Variants of a nanobody against a type VI secretion protein

The target is a type VI secretion protein from Bacillota, possibly a single domain of it: MSNLEKRALRAGSFVHNNGKVLRTVNILRLKYNKLTGVQSVLEDDGIAEDEFLDSVNFLAEEGYIHLRRISNKEPAALADTDYTALEAKLTGKGIRLLAGGIEDDMIEV

The starting nanobody, numbered sequentially rather than by an antibody scheme, is: QLQLVESGGGLVQAGGSMRLSCAASRNIALYEVGWHRQAPGKQRELVAKIFDESTDYADSVKGRFTISRDNTKNTVYLQMNSLKVEDTAVYYCAALIVVSTKYYWGQGTQVTVSS

The two are predicted to dock like this:
């Protein structure tokens, strides 16, 4: 398999994964959900841990999810904190994306 | 791969009580987890389910059975009280990934209620 073909497969998986992570973070809509729980579900759904983290980081950077520390409820980033100490909830932008009010070609909802 | 192991089944007299346990191999906090049962010659039916703090029960068991979970132990329980002969079945634990409608099933545990 060529390097170009590998990149195309990874890009397709990324777009798909972003939607699954977004929907799974929103599974208990009004609550922050621990990323360990989200990761556990998605691992069983065939998303590897590194792919999960790539999608979480993208969704947070693009403003689709809030990330915060479980311990003190302060905003946090994956660059600074192990994901096992973090929880997430959708932003208003994330909710609009799920509802079809906006589109993002990097996210297959 | 998520693994589910049921335990606590066995023989019990009508009017008695029994508690089933479903131990999961990993964190199941965001799964919908349910107990299903299948009597010989009958279709498998949902008995009770729990998703977060929300529970739902089949009409035939309401008031007698209670589903609960302990996320620190990755375990879901079914407390069965006032057991009847018609409760005799193999009881299966199932965990549902809601976003993909994907089910994981345990092997089942036999519950036999004698008169």
């Amino acid at each position: 398999m060529s390097n170009l073909e590998k990149r195309a497969l990874r890009a397709g998986s990324f777009v798909h994964n972003n939607g699954k992570v977004l929907r799974t973070v929103n599974i208990l809509r009004l609550k922050y959900n621990k990323l360990t729980g989200v990761q556990s579900v998605l691992e069983d759904d065939g998303i590897a841990e590194d792919e999960f983290l790539d999608s979480v980081n993208f969704l947070a950077e693009e403003g689709y999810i809030h990330l915060r520390r479980i311990s003190n409820k302060e905003p946090a980033a994956l660059a600074d904190t192990d994901y096992t100490a973090l929880e997430a909830k959708l932003t208003g932008k994330g909710i609009r994306l799920l509802a079809g009010g906006i589109e993002d070609d990097m996210i297959e909802v | 791969q998520l693994q589910l192991v049921e335990s606590g089944g066995g023989l019990v007299q009508a009017g008695g009580s029994m508690r089933l346990s479903c131990a999961a191999s990993r964190n199941i906090a965001l799964y919908e987890v349910g107990w299903h049962r299948q009597a010989p010659g009958k279709q498998r039916e949902l008995v009770a389910k729990i998703f977060d703090e929300s529970t739902d029960y089949a009409d035939s068991v309401k008031g007698r059975f209670t589903i609960s979970r302990d996320n620190t132990k990755n375990t879901v329980y079914l407390q069965m009280n006032s057991l009847k002969v018609e409760d005799t079945a193999v009881y299966y634990c199932a965990a549902l990934i809601v976003v993909s409608t994907k089910y994981y099933w345990g092997q089942g545990t036999q519950v036999t209620v004698s008169s």

Every structure and outcome here is a computed prediction, not a measurement.

The first mutant carries E53D in the binder's CDR2, where the glutamate only grazes target K31. Following this replacement, the binder is predicted to bind about as strongly as before. D53 also just brushes that lysine, and binder Y31 loses a hydrogen bond to the backbone of target S40. Shortening so peripheral a side chain while keeping its charge probably matters little. The starting design remains the parent sequence, the best so far and the basis for further replacements.

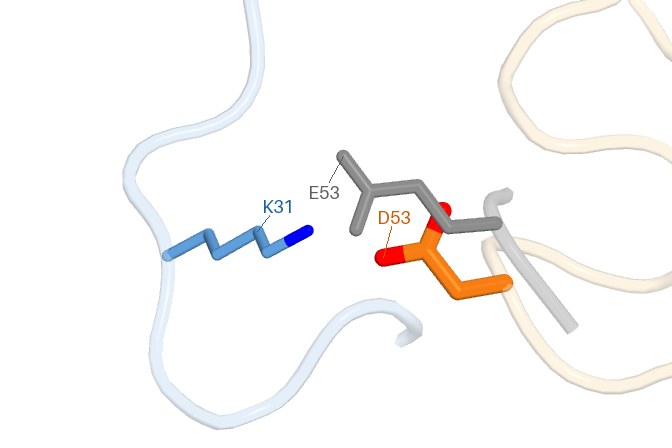
E53D is shown beside target K31, with the old side chain in gray, the new one in orange and the target in blue. Each close-up shows one of several predicted models, with close polar atoms joined by dashes; the text goes by what most predictions agree on, which may be fewer bonds.

D52E lengthens a CDR2 aspartate that rests against target L28 and forms a salt bridge with target K31. Relative to the parent sequence, it makes a poorer predicted binder and is set aside. E52 still touches L28 but loses the salt bridge, and binder N27 and Y31 lose their hydrogen bonds to target S40. The charge is unchanged, so the extra methylene probably puts the carboxylate in a less suitable place.

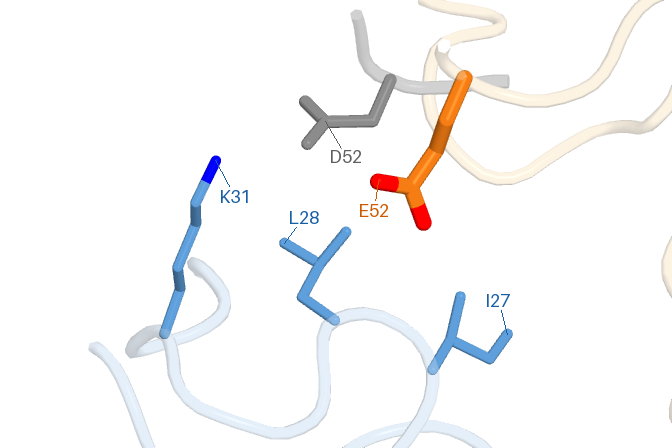
D52E is shown with target I27, L28 and K31.

L30V/Y31N changes two CDR1 residues. The leucine lies against target I27, L28, N33, G37 and V38, while the tyrosine touches target V41 and D44 and hydrogen-bonds to D44 and the S40 backbone. The pair is predicted to weaken binding greatly. No reliable bound structure emerges, so the new contacts are unknown. Both side chains shrink and would plausibly cover less of this largely nonpolar patch.

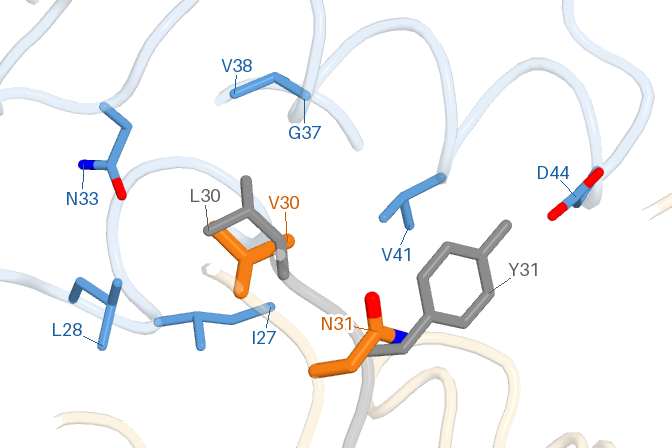
L30V/Y31N is shown among target I27, L28, V38, V41 and D44.

Y31W/D52L alters that same tyrosine and the aspartate paired with target K31. As far as predicted binding goes, the combination is highly detrimental, and the mutant cannot be placed on the target with confidence. Leucine cannot form a salt bridge, and tryptophan is bulkier than tyrosine and lacks its hydroxyl, so either could be responsible.

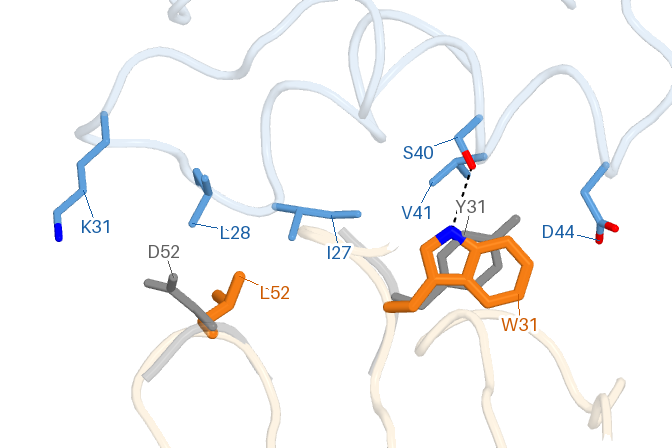
Y31W/D52L is shown with target L28, K31, S40, V41 and D44.

L30E/V98T replaces two binder residues that both touch target I27, one from CDR1 and one from CDR3. The predicted change in binding is a large decrease, with no dependable pose to inspect. Burying a glutamate against nonpolar side chains is usually costly because the charge must shed its water, though the more polar T98 may also contribute.

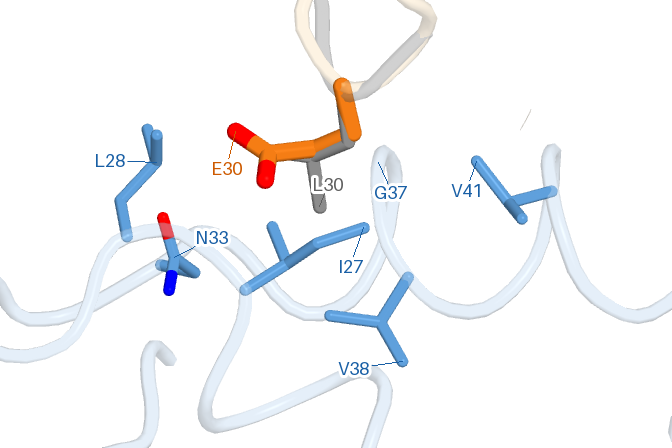
L30E is laid onto the parent's pose near target I27, L28, V38 and V41.

L30R/D52I puts a positive charge where the binder meets the patch around target L28 and V38, and a hydrocarbon opposite target K31. Following these replacements, the binder is expected to bind far more weakly, and its placement is uncertain. Both positions plausibly lose their chemical match, one its nonpolar packing and the other its charge pairing.

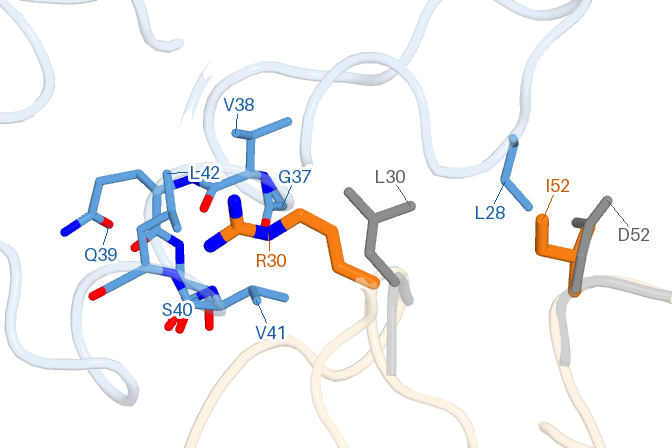
L30R/D52I is laid onto the parent's pose near target L28, G37, V38 and V41.

V99T swaps a methyl for a hydroxyl on a CDR3 valine that leans on target R23. Relative to the parent sequence, it makes a much better predicted binder. T99 has no consistent target contact, but binder R26 now lies against target S40 and hydrogen-bonds to its side chain and backbone, while some contacts with target D44 and D45 disappear. The loops may settle differently, although the contacts do not clearly explain so large a gain. This mutant becomes the parent sequence.

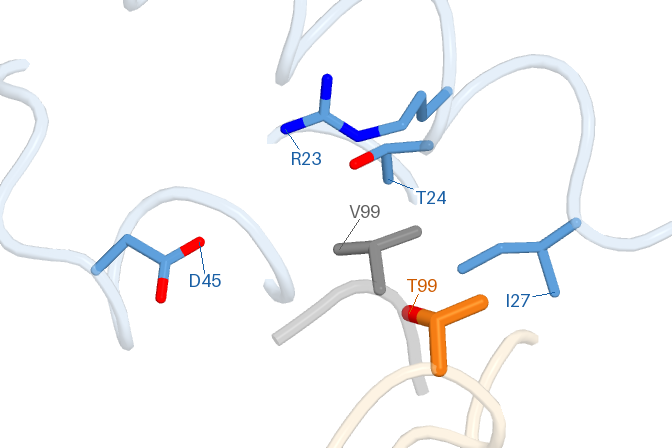
V99T is shown with target R23, T24, I27 and D45.

L30A/Y31N shrinks the binder's leucine, which now also reaches target V41, and the tyrosine bonded to target S40 and D44. The computation predicts much weaker binding and yields no trustworthy pose. As with L30V/Y31N, lost packing is a reasonable explanation, but both mutants include Y31N, so the two positions cannot be judged separately.

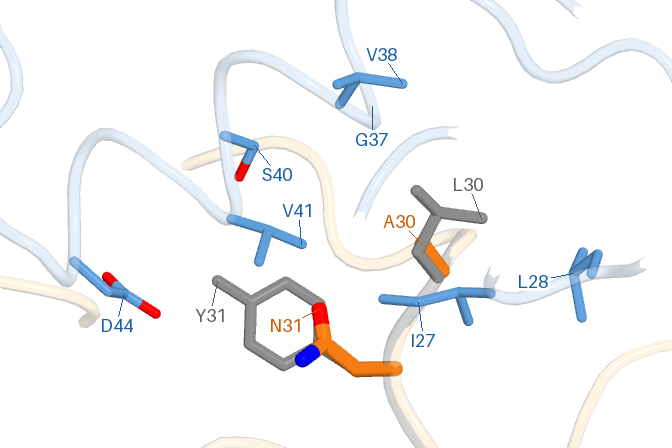
L30A/Y31N is laid onto the parent's pose near target I27, L28, S40, V41 and D44.

N27T/D52E combines the longer acid opposite target K31 with a change to a CDR1 asparagine. In the parent sequence, N27 touches target T36 and G37, hydrogen-bonds to T36, and bonds through its backbone to target S40. For predicted binding, the pair is strongly detrimental. T27 keeps only the backbone bond, whereas E52 retains both its L28 contact and its salt bridge this time. The lost asparagine contacts may matter, but D52E was already unfavorable alone.

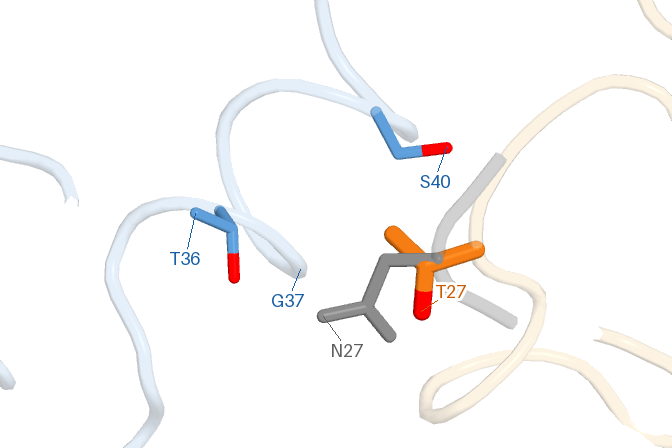
N27T is shown with target T36, G37 and S40.

F51V/I97W alters a CDR2 phenylalanine lying on target I27 and L28 and a CDR3 isoleucine touching target V41. The computed effect is a large drop in binding. V51 makes no lasting contact, while W97 spreads over target T24, I27 and V41 and hydrogen-bonds to the V41 backbone. Extra contacts need not mean a better fit: the tryptophan may crowd the interface, or the valine may be too short to cover its part.

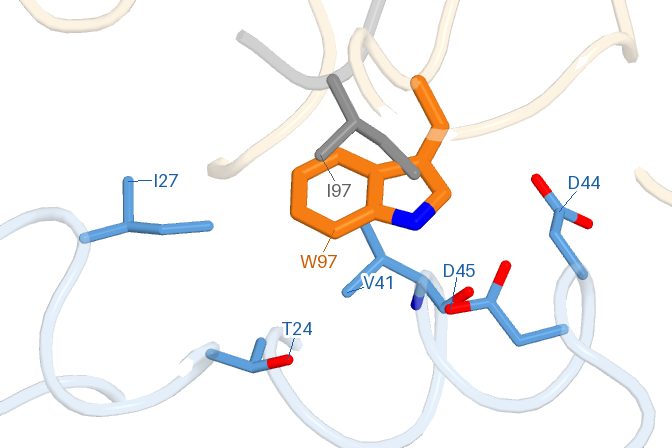
I97W is shown with target T24, I27, V41, D44 and D45.

R26Q/Y31I replaces a CDR1 arginine that bonds to target S40 and forms salt bridges with target E43 and D44, along with the tyrosine on target V41 and D44. This binder is predicted to bind far more weakly, and no convincing complex forms. Losing both the positive charge and the hydroxyl probably leaves this acidic stretch short of partners.

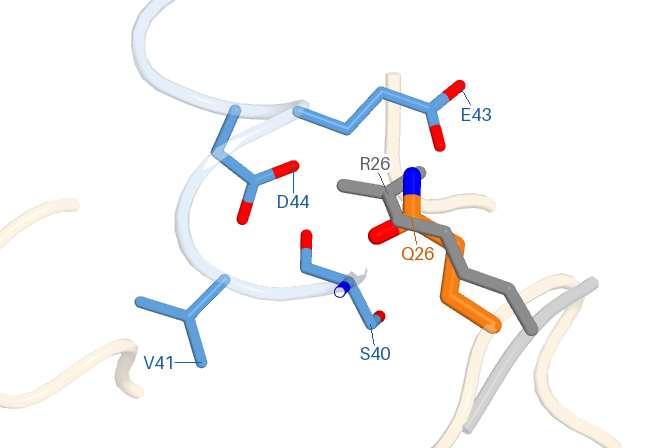
R26Q is laid onto the parent's pose near target S40, V41, E43 and D44.

L30F/D52E enlarges both the leucine on the target's nonpolar patch and the acid paired with target K31. Compared with the parent sequence, the mutant is a much poorer predicted binder. F30 keeps all the leucine's contacts and adds target T24, but E52 loses its salt bridge, and binder R26 and N27 each lose a hydrogen bond. The ring may displace CDR1 a little, though its effect cannot be separated from that of D52E.

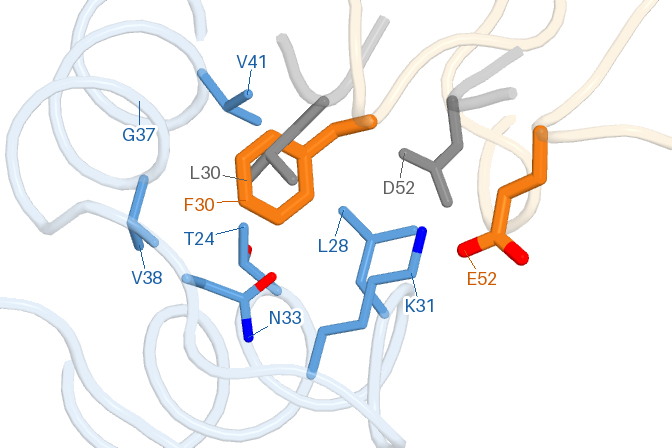
L30F/D52E is shown with target T24, L28, K31, V38 and V41.

Y104R replaces a CDR3 tyrosine that touches and hydrogen-bonds to target D44. It is predicted to leave binding essentially unchanged. R104 forms a salt bridge with D44 and a hydrogen bond to its backbone, but binder R26 loses its hydrogen bonds to target S40. The gains and losses may cancel, and the parent sequence stays as it is.

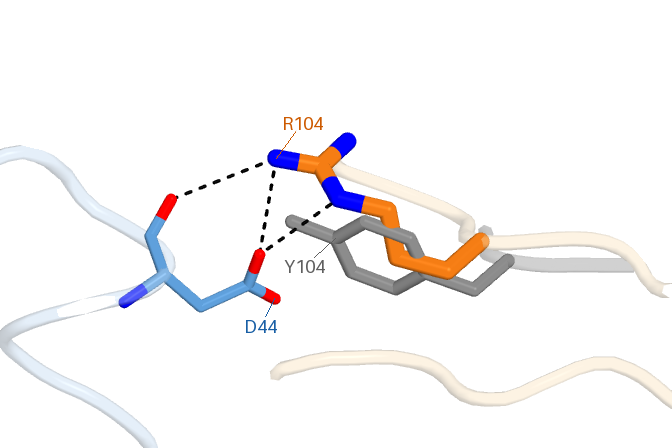
Y104R is shown beside target D44.

A29K/Y104R pairs that same replacement beside target D44 with a change to a CDR1 alanine that scarcely reaches target L28. In terms of modelled binding, this is very harmful. K29 lies against L28, R104 bonds to the D44 backbone without a salt bridge, and binder N27 loses target T36. Since Y104R alone is neutral, the lysine is the likely cause, perhaps because its length or charge disturbs CDR1.

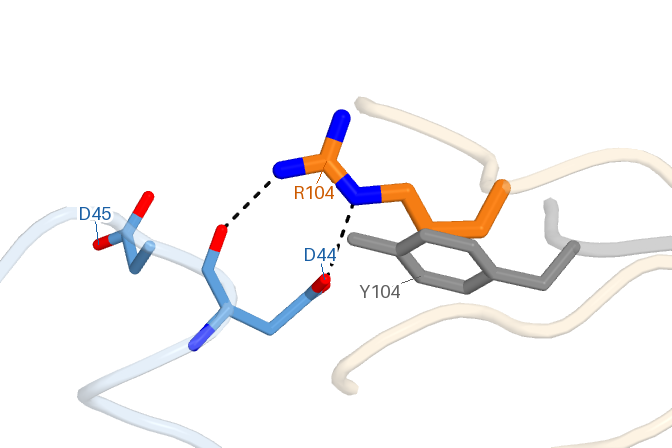
Y104R is shown with target D44 and D45.

L30D/E53Y changes the leucine on the target's nonpolar patch and the glutamate at the fringe of target K31. The predicted result is a steep decrease in binding, without a reliable pose. A short, charged aspartate seems ill suited to that patch, in keeping with the other mutants charged at binder position 30, although the tyrosine has not been tested alone.

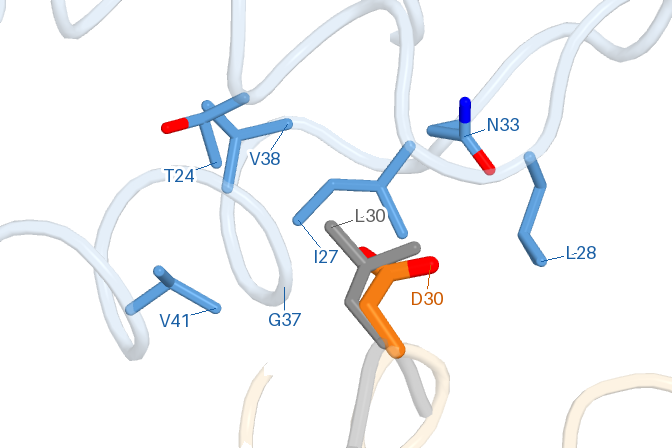
L30D is laid onto the parent's pose near target I27, L28, V38 and V41.

R26Q/Y31L again changes the arginine paired with target E43 and D44 and the tyrosine on target V41 and D44. Following these replacements, the binder is predicted to bind more weakly. Q26 keeps a hydrogen bond to target S40 but has no salt bridges, and L31 only skims V41. Binder V98 and T99 gain contact with target I27, apparently too little to offset the lost polar interactions.

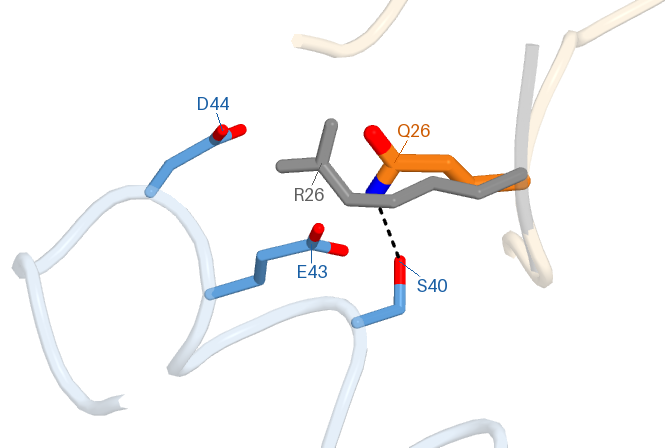
R26Q is shown with target S40, E43 and D44.

V33G/F51L removes a CDR1 side chain with no regular target contact and trims the phenylalanine on target I27 and L28. The computation predicts stronger binding. L51 keeps both contacts, and G33 stays out of the interface. Binder D52 adds packing against target K31, and binder V98 and T99 reach target I27, while binder L30 loses target V41. The smaller residues may let the loops sit closer, but neither can be credited alone. Both join V99T in the parent sequence.

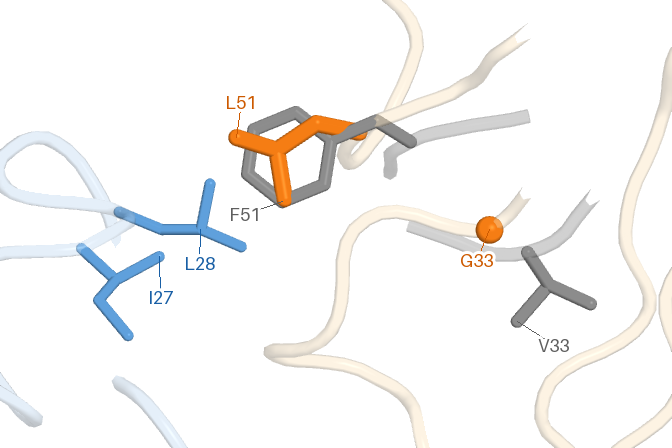
V33G/F51L is shown with target I27 and L28.

T99V/Y104R restores valine where the binder's threonine now touches target I27, and replaces the tyrosine bonded to target D44. Relative to the parent sequence, the pair makes a better predicted binder and is kept. V99 rests on target R23 and hydrogen-bonds to it through its own backbone. R104 forms a salt bridge with D44 and bonds to its backbone, while binder R26 gives up its own bridge to D44 and binder I97 gains contact with target D44 and D45. CDR3 may now fit the acidic residues more closely. Earlier, threonine was much preferred at position 99 and Y104R was neutral, so these effects appear to depend on each other or on V33G/F51L.

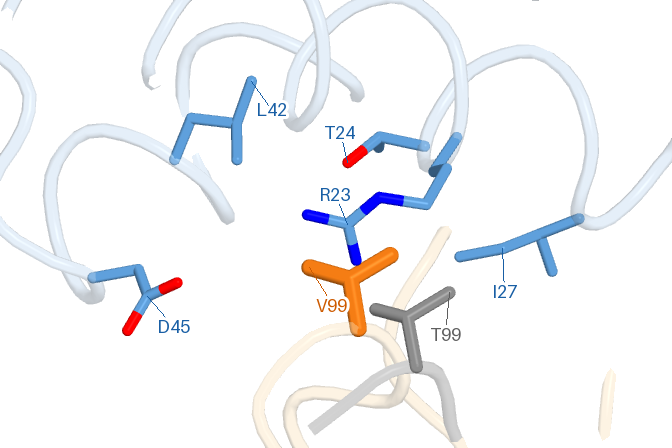
T99V is shown with target R23, T24, I27, L42 and D45.

The best design overall differs from the start by V33G/F51L/Y104R and is predicted to bind far better, with a confidently modelled interface. Its sequence is: QLQLVESGGGLVQAGGSMRLSCAASRNIALYEGGWHRQAPGKQRELVAKILDESTDYADSVKGRFTISRDNTKNTVYLQMNSLKVEDTAVYYCAALIVVSTKYRWGQGTQVTVSS

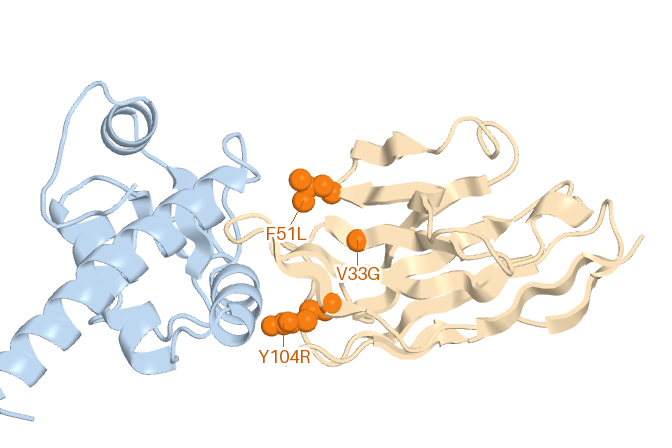
The final complex is shown with the target in pale blue, the binder in pale orange and the side chains that differ from the start as orange spheres.

The predictions favor a binder that covers the target's nonpolar surface around I27, L28, V38 and V41 with moderately sized aliphatic side chains, here binder L30, L51, I97 and V98, with L51 accompanied by G33. Binder Y31 links that surface to the acidic one, laying its ring on target V41 and hydrogen-bonding to target D44. Around this core they favor matched charges: binder R26, R104 and K102 opposite target E43, D44 and D45, respectively, and the short acid D52 opposite target K31. Binder N27 and S100 add hydrogen bonds to target S40 and D45. Binder position 53 accepts either acid, and the choice between valine and threonine at 99 depends on the rest of the sequence.

The predictions disfavor lengthening binder D52. They also disfavor every mutant that removes its charge, charges or resizes L30, replaces R26, N27 or Y31, puts lysine at 29, or combines F51V with I97W. Those warnings all come from paired replacements, so they apply most firmly to the combinations tried.